# Side-chain replacements in a nanobody against an AsnC family protein

The nanobody covered a surface made of a helix, the loop following it and an adjoining strand on its target, an AsnC family protein from an uncultured bacterium. All structures and outcomes described here came from structure prediction, and none was measured in an assay.

Target sequence: MEKERIICGYHTLINWDNTSEEKVSALIEVKVTPQRGMGFDKLAERIYQYSEVNALYLMAGGFDFMVIIEGKTMRQVAQFVSDKLAPLDSVLSTATHFVLKKYKDHGTVLSDEIQDERMLITP

Starting nanobody, numbered sequentially rather than by an antibody scheme: EVQLQASGGGLVQAGGSLRLSCAASRSILSLYLMGWYRQAPGKQRELVASIFDDDETTYPDSVKGRFAISRDNAENTVYLQMNSLKPEDTAVYYCNTMTLNMRDFWGQGTQVTVSS

Folding the sequences together gives this model.
């Protein structure tokens, strides 16, 4: 599995809401100029090399990249956008969405209300 | 939506000072982060100053101690005071904001030219 890169890694899923930290998750929409050839891949490579970036997706639809940042403060996220994304020549605009509450993530239920019997009852 | 109007650029001698203004179309108290960027021909755009809604500021090392960002809430305006200007500060300067609705908006650029 791992030698064939079918399993690419392991990571700890942290529910920051259960800590005393003011940490958040952020989803950042990024629109870029039209790209040719390998242009999206090269731009993605510049973005995912930043240590703040937890995930990066090329999107279909109204924006081009989704950048996901985990375990940071709102200020750290805003600073990342200002310092690292906005200066990129290809970046036309960004929109940052802070997660208020995570109910389920990567198939894991994170809510302490998982003990709510209504969630255990079949519809 | 936020409209931003940058002004105050011009020609100045090296060692001189210049103050840029960025007027917002609505109260800057509703904006989370305001920033000044610059772009010289053939170069990547770079952040030169930012100010948060609580007046905390940041600067890159290239301008720290020479540039100061400030705001005037009554005038809905953010300023960039640029002192000890160098020819390498020559660029088009842009202001930007991140709103509380988490979208960024850009102003039109203003040209700053520092002669040697």
């Amino acid at each position: 599995m791992e030698k064939e890169r079918i399993i690419c890694g392991y990571h700890t899923l942290i529910n920051w809401d259960n800590t005393s930290e003011e940490k958040v998750s952020a989803l950042i929409e990024v629109k870029v100029t039209p790209q040719r050839g390998m242009g999206f891949d090269k731009l993605a490579e510049r973005i995912y090399q930043y240590s703040e970036v937890n995930a990066l997706y090329l999107m279909a639809g109204g924006f081009d990249f989704m950048v996901i940042i985990e375990g940071k403060t709102m200020r750290q996220v805003a600073q990342f956008v200002s310092d690292k994304l906005a200066p990129l020549d290809s970046v036309l605009s960004t929109a940052t969405h802070f997660v208020l509450k995570k109910y389920k993530d990567h198939g894991t239920v994170l809510s302490d209300e998982i003990q709510d019997e209504r969630m255990l009852i079949t519809p | 939506e936020v409209q931003l109007q940058a002004s105050g650029g011009g020609l100045v001698q090296a060692g001189g000072s210049l103050r840029l203004s960025c007027a917002a179309s609505r109260s800057i108290l509703s904006l989370y982060l305001m920033g000044w960027y610059r772009q010289a021909p053939g170069k990547q755009r770079e952040l030169v100053a930012s100010i948060f809604d609580d007046d905390e500021t940041t600067y890159p090392d290239s301008v720290k101690g020479r540039f100061a960002i400030s705001r005037d809430n009554a005038e809905n305006t953010v300023y960039l005071q640029m002192n000890s200007l160098k020819p390498e500060d020559t660029a088009v300067y842009y202001c930007n904001t991140m709103t509380l609705n988490m979208r960024d908006f850009w102003g039109q650029g203003t040209q700053v030219t520092v002669s040697s």

In the starting model, CDR1 and CDR2 met the target helix around R75 and A78, with binder D53, D54 and E56 forming salt bridges to R75. Framework residues Y37, Q39, R45 and W106 covered the target loop around A86, P87 and D89, while CDR3 paired with the target strand at T94 and T96. Each round applied one or more replacements to the running best, initially this design.

## Round 1: F52L and T58S

In CDR2, F52 lay against target R75 and T58 grazed target Q79. With leucine and serine in their places, the variant scored below the starting design and was set aside. It could not be placed reliably on the target. Loss of the aromatic ring may have mattered, but neither replacement was isolated.

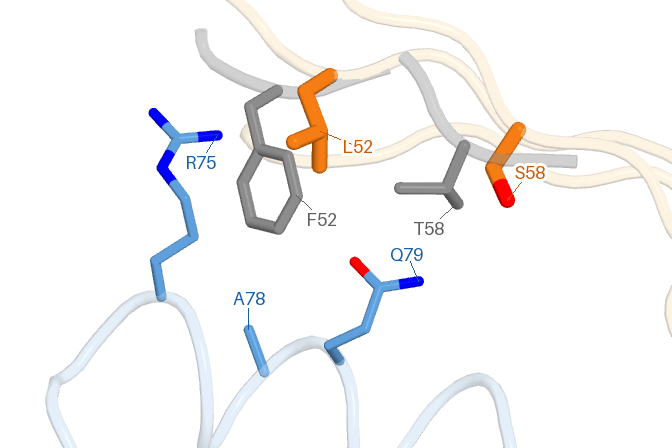
F52L and T58S beside target R75, A78 and Q79, with old side chains in gray, new ones in orange and target residues in blue. In every panel, a dashed line is a polar contact in that particular model; the description keeps to bonds found in a majority of the models.

## Round 2: L33Y and T58I

Tyrosine replaced CDR1 residue L33, which rested on target A78, and isoleucine replaced T58 near target Q79. Predicted binding was far weaker, and the pair was dropped. No dependable arrangement emerged, so crowding of the helix by tyrosine remained a conjecture.

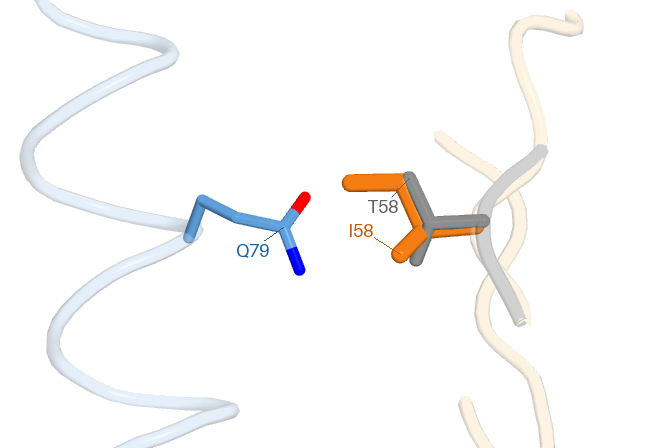
T58I near target Q79, with the variant laid onto the earlier design's pose.

## Round 3: M98I

CDR3 residue M98, which contacted target A78 and V81, became isoleucine. The variant scored level with the starting design, which remained the running best. I98 kept only the V81 contact, while binder Y37 gained a hydrogen bond to target S82. These small changes may have offset each other.

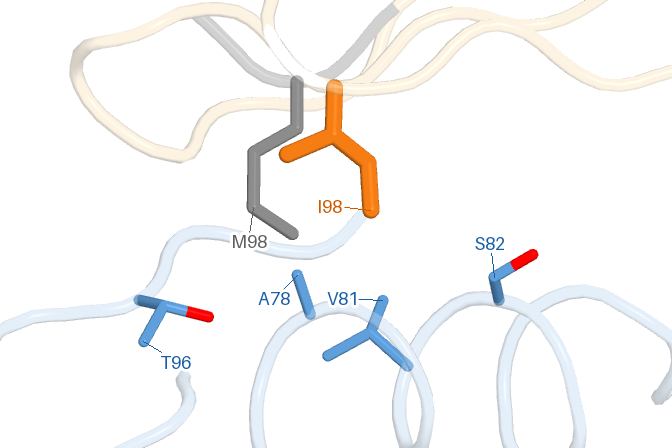
M98I among target A78, V81, S82 and T96.

## Round 4: Y32F, L33F, T58H and M98H

Binder Y32 and L33, both against target A78, became phenylalanines. Histidines replaced T58, at the edge of target Q79, and M98, over target A78 and V81. The set was predicted to destabilize the complex and was not kept. Its contacts were uncertain, although a polar ring at position 98 would plausibly suit that nonpolar patch poorly.

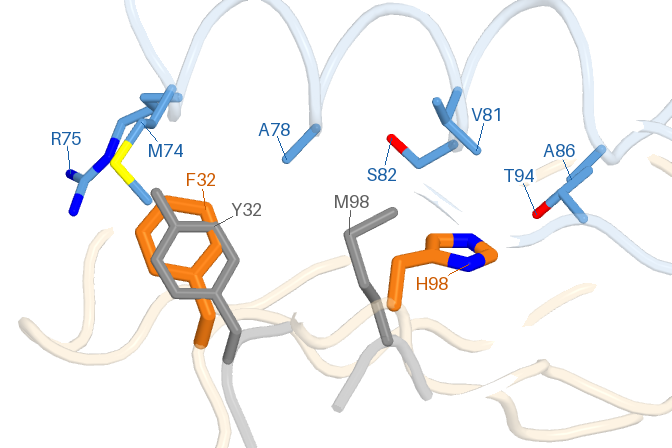
Y32F and M98H with target residues including R75, A78 and V81.

## Round 5: F52I and D104S

Isoleucine replaced F52 on target R75. Serine replaced CDR3 residue D104, which lay along target S93 and T94 and hydrogen-bonded to the latter. The variant scored far below the starting design and was discarded. Its placement was unresolved, perhaps because helix and strand contacts were disturbed together.

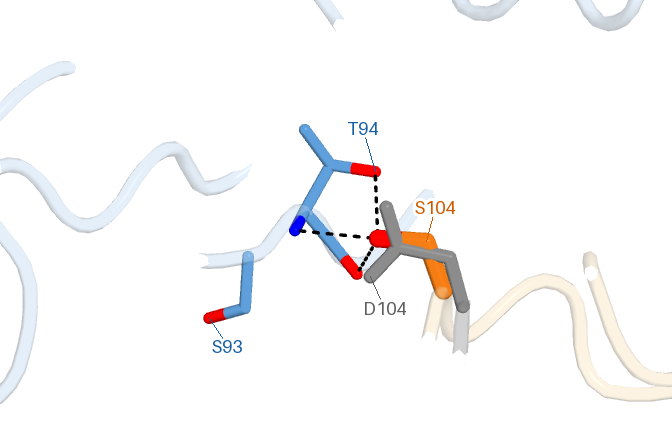
D104S beside target S93 and T94.

## Round 6: L33F and F52L

Binder L33 and F52, which touched target A78 and R75 respectively, exchanged side chains. The swap was predicted to weaken binding greatly and was dropped. No trustworthy pose resulted, but a ring at position 33 apparently could not stand in for one at 52.

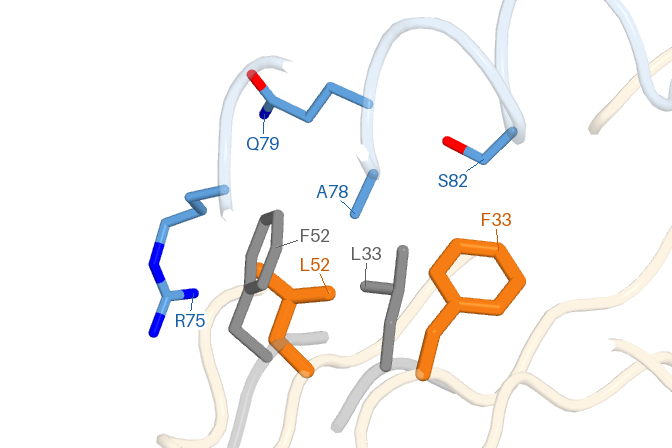
L33F and F52L facing target R75, A78, Q79 and S82.

## Round 7: F52E

Binder F52 alone was changed, putting glutamate where the ring had met target R75. Predicted binding became much weaker, so phenylalanine stayed. The model found no convincing placement. With three acidic binder residues already engaging R75, a packing surface was probably worth more here than another negative charge.

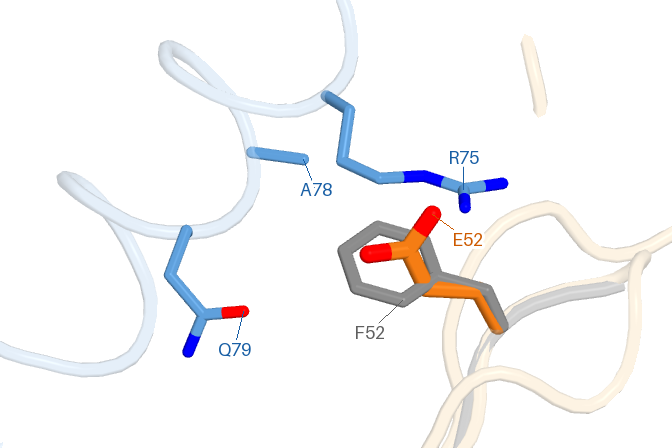
F52E near target R75, A78 and Q79, with the variant laid onto the earlier design's pose.

## Round 8: F52W

Tryptophan next replaced binder F52 against target R75. This variant scored above the starting design and became the running best. W52 retained the R75 contact and also reached target A78 and Q79, while binder Y37 gained a hydrogen bond to target S82. The broader indole probably covered the helix more fully, consistent with the poor showing of variants carrying smaller, nonaromatic residues here.

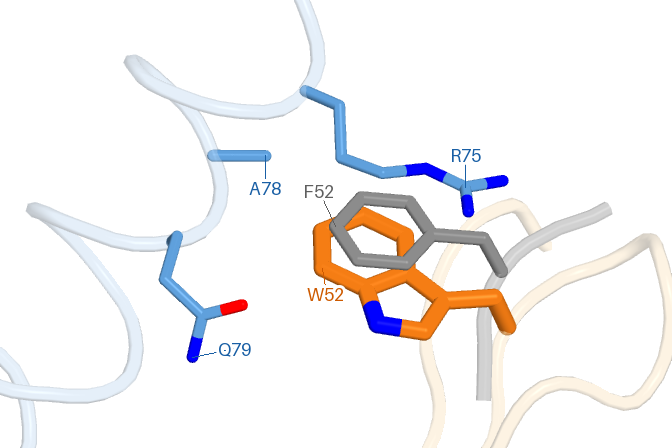
F52W against target R75, A78 and Q79.

## Round 9: D104T

Binder D104, which contacted target S93 and made backbone and side-chain hydrogen bonds with target T94, became threonine. The replacement was predicted to stabilize the complex and was carried forward. T104 preserved the hydrogen bonds without the aspartate's packing, so added contacts did not explain the gain. Threonine's β-branched side chain favors an extended backbone and may have steadied the strand pairing.

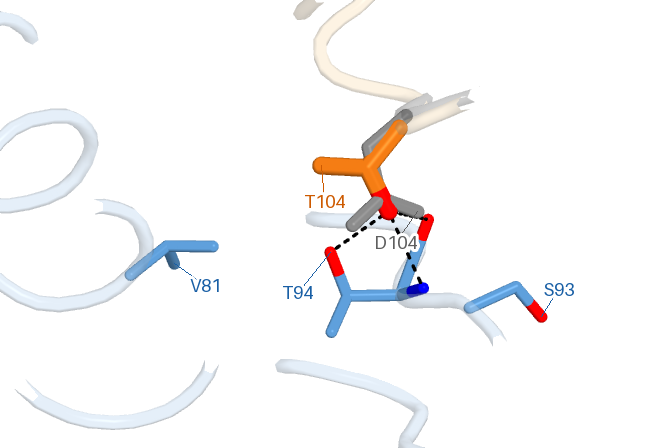
D104T beside target V81, S93 and T94.

## Round 10: L33D and W52F

Aspartate replaced binder L33, now only brushing target A78 and S82, and W52, spanning target R75, A78 and Q79, reverted to phenylalanine. The pair scored far below the running best and was rejected. No new contacts could be assigned with confidence. The reversion undid an earlier gain, and a charge beside A78 may have added a penalty.

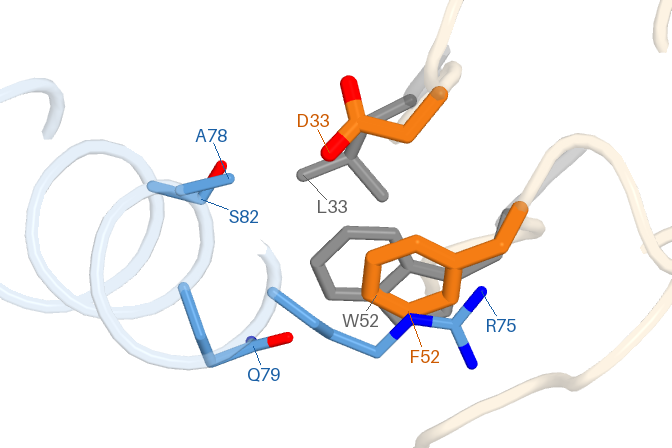
L33D and W52F near target R75, A78, Q79 and S82.

## Round 11: T104S

Serine replaced binder T104, the hydrogen-bonding partner of target T94. Predicted binding was far weaker, and threonine was retained. S104 made the same hydrogen bonds, so these could not account for the loss. Serine lacks threonine's methyl group, which again suggested that branching, and the backbone shape it encourages, mattered here.

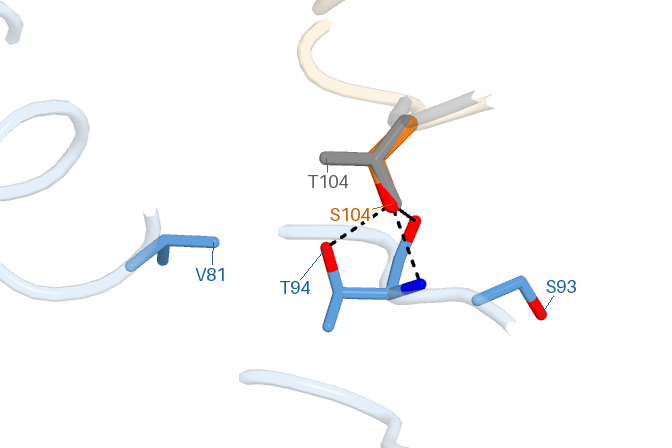
T104S with target V81, S93 and T94.

## Round 12: E56D

CDR2 residue E56, salt-bridged to target R75, was shortened to aspartate. Predicted binding was essentially unchanged, and the running best kept glutamate. D56 formed the same bridge, suggesting that either length could bring the charge within reach.

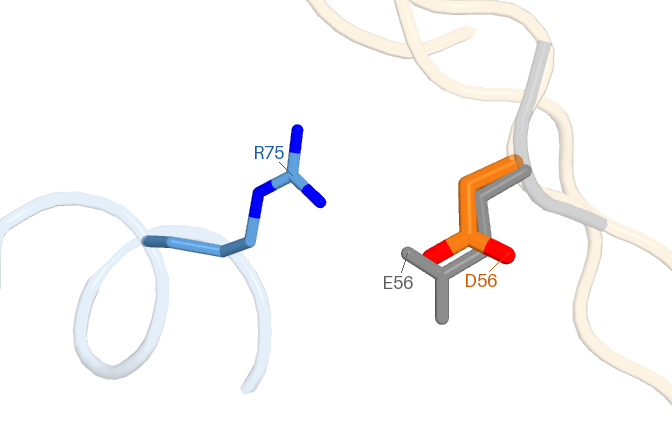
E56D beside target R75.

## Round 13: L31F and M98I

Phenylalanine replaced CDR1 residue L31, which had no consistent target contact, and isoleucine replaced M98 over target A78 and V81. Together they were predicted to strengthen binding, and both entered the running best. F31 stayed off the target, while I98 contacted both A78 and V81, leaving no obvious explanation. M98I had been neutral in round 3, so the gain could have reflected loop shaping by F31 or a better fit of isoleucine in the altered background.

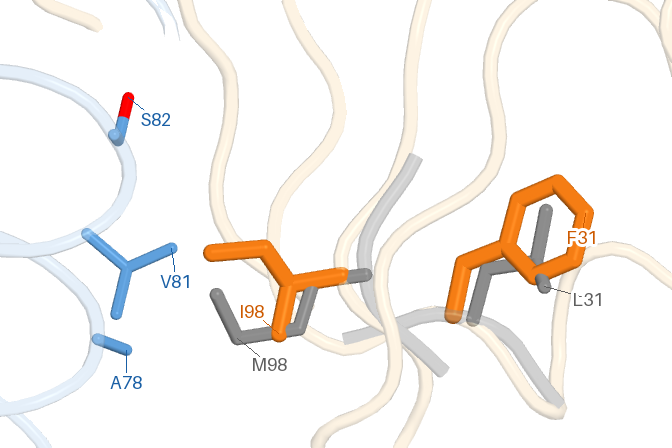
L31F and M98I, shown with target A78, V81 and S82.

## Round 14: Y32E, L33I, E56S and R103S

These replacements spanned all three CDRs. Binder Y32 had lain on target R75 and A78, L33 had skimmed target A78 and S82, E56 had paired with R75, and R103 had rested on target A95. The variant scored far below the running best and was abandoned. Its pose was uncertain, but removing both a ring and a negative charge around R75 was a plausible cause.

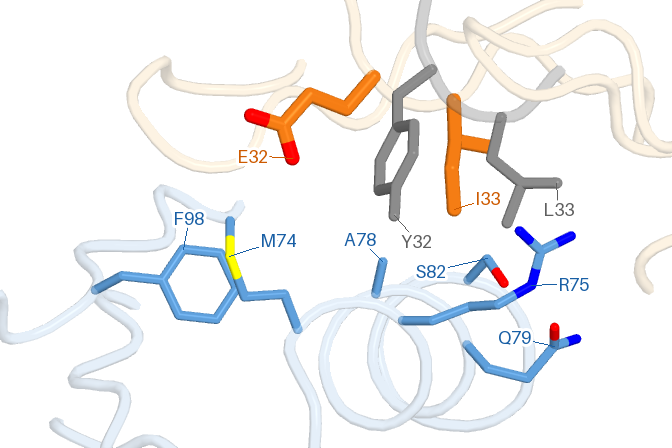
Y32E and L33I with target residues including R75, A78 and S82.

## Round 15: I28L, W52F, N101D and T104D

Binder W52, on target R75, A78 and Q79, and T104, bonded to target T94, reverted to their starting residues. Leucine replaced I28, which lay off the interface, and aspartate replaced N101, which grazed target T96. The combination was predicted to destabilize the complex markedly and was not adopted.

F52 lacked the A78 contact, while D104 kept the hydrogen bonds and regained packing on target S93 and T94. L28 and D101 added no contacts. Elsewhere, binder L33 regained target A78, and binder D53 its bridge to R75. Undoing two favorable replacements probably outweighed these recoveries.

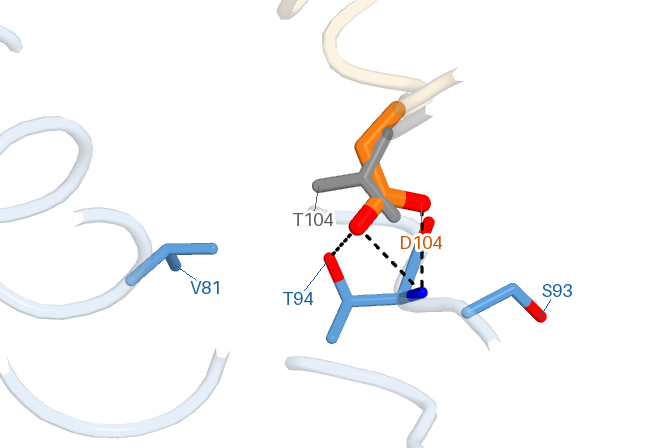
T104D alongside target V81, S93 and T94.

## Round 16: I28L, L29S, T58N and N101D

Of the binder residues replaced here, I28 and L29 in CDR1 and T58 in CDR2 made no lasting target contact, and N101 in CDR3 only brushed target T96. Predicted binding was stronger, and all four replacements joined the running best. Their contacts were unchanged, so any explanation, such as altered loop conformation, was speculative. The presence of I28L and N101D here pointed further toward the reversions as the problem in round 15.

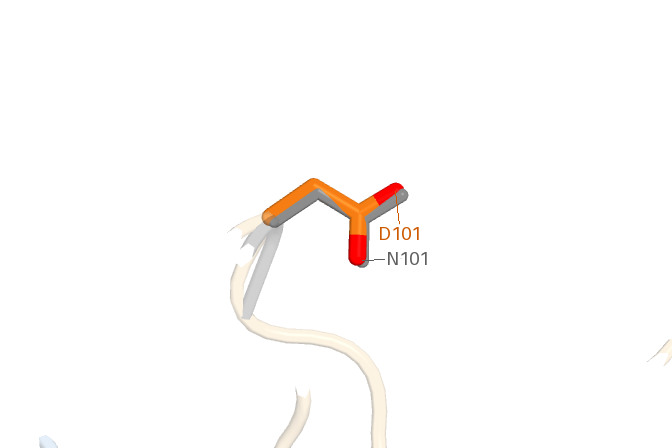
N101D, with no target residue close enough to be drawn.

## Round 17: Y32L, E56H, N96A and R103N

Before these replacements, binder Y32 covered target R75 and A78, E56 bridged to R75, N96 lightly touched target A86, and R103 lay on target A95. The variant scored far below the running best, which was retained.

L32 only grazed the helix, N103 only skimmed the strand, and H56 and A96 had no stable contact. Binder D53, I98 and M102 gained contacts with target R75, S82 and V77 respectively, but these apparently could not repay the lost packing and salt bridge.

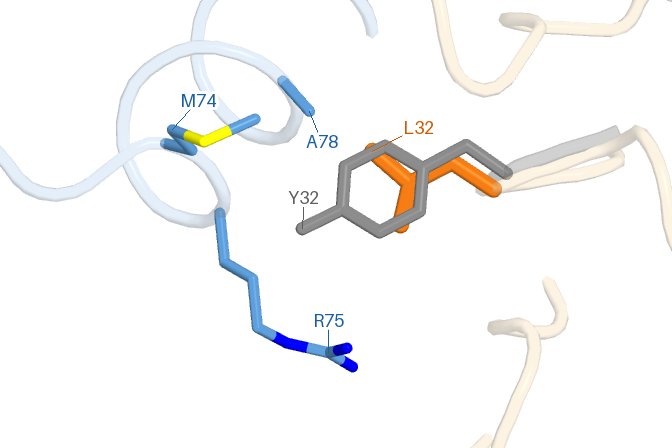
Y32L beside target M74, R75 and A78.

## Round 18: Y32G, E56S, R103I and T104N

Glycine and serine replaced binder Y32 and E56, both partners of target R75. Isoleucine replaced R103 on target A95, and asparagine replaced T104 opposite target T94. The set was predicted to weaken binding severely and was discarded. It yielded no reliable structure of the complex, possibly because support at both helix and strand was lost.

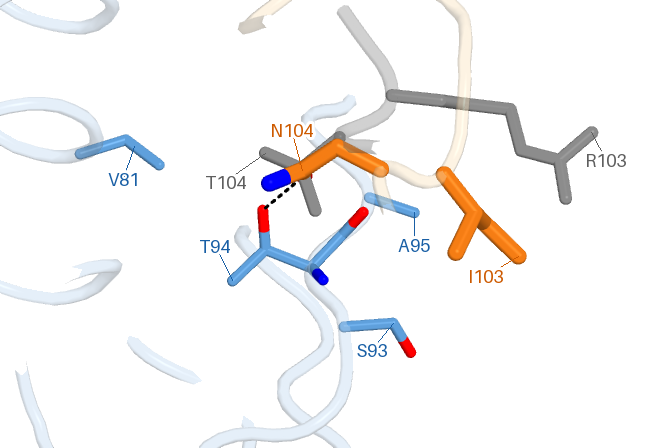
R103I and T104N with target V81, S93, T94 and A95.

## The final design and what the predictions favored

The best design overall came from round 16 and carried I28L, L29S, L31F, F52W, T58N, M98I, N101D and D104T. It scored far above the starting design, and its interface was predicted with confidence.

Final sequence: EVQLQASGGGLVQAGGSLRLSCAASRSLSSFYLMGWYRQAPGKQRELVASIWDDDETNYPDSVKGRFAISRDNAENTVYLQMNSLKPEDTAVYYCNTITLDMRTFWGQGTQVTVSS

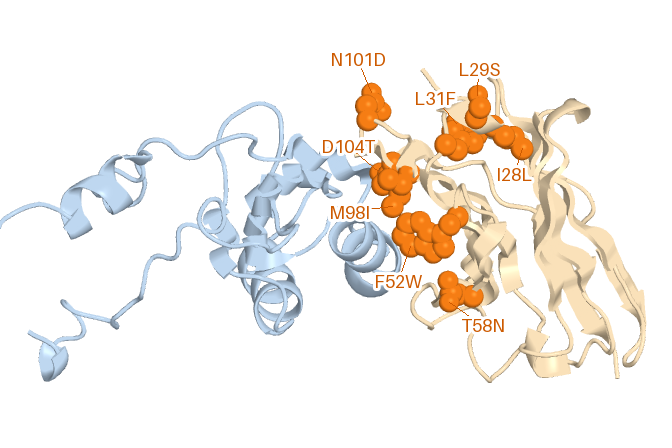
The whole final complex, with the target in pale blue, the binder in pale orange and side chains that differ from the start as orange spheres.

At the target helix, the predictions favored broad aromatic packing flanked by negative charge. Tryptophan at binder position 52 covered target R75, A78 and Q79, with binder Y32 also on the helix and binder D54 and E56 bridging to R75. Either acidic residue served at position 56, and either methionine or isoleucine at 98 suited target V81.

At the target strand, they favored backbone pairing through binder M102 and T104, with threonine preferred over aspartate and strongly over serine. Binder R103 rested on target A95, although neither it nor Y32 was varied alone. Framework residues Y37, Q39, R45 and W106 held the target loop and were never replaced.

The predictions argued against shrinking or charging position 52, giving up threonine at 104, or stripping the ring at 32 and the acid at 56 together. Every variant that altered binder L33 also scored below its running best, though always alongside other replacements, which left leucine as the cautious choice there.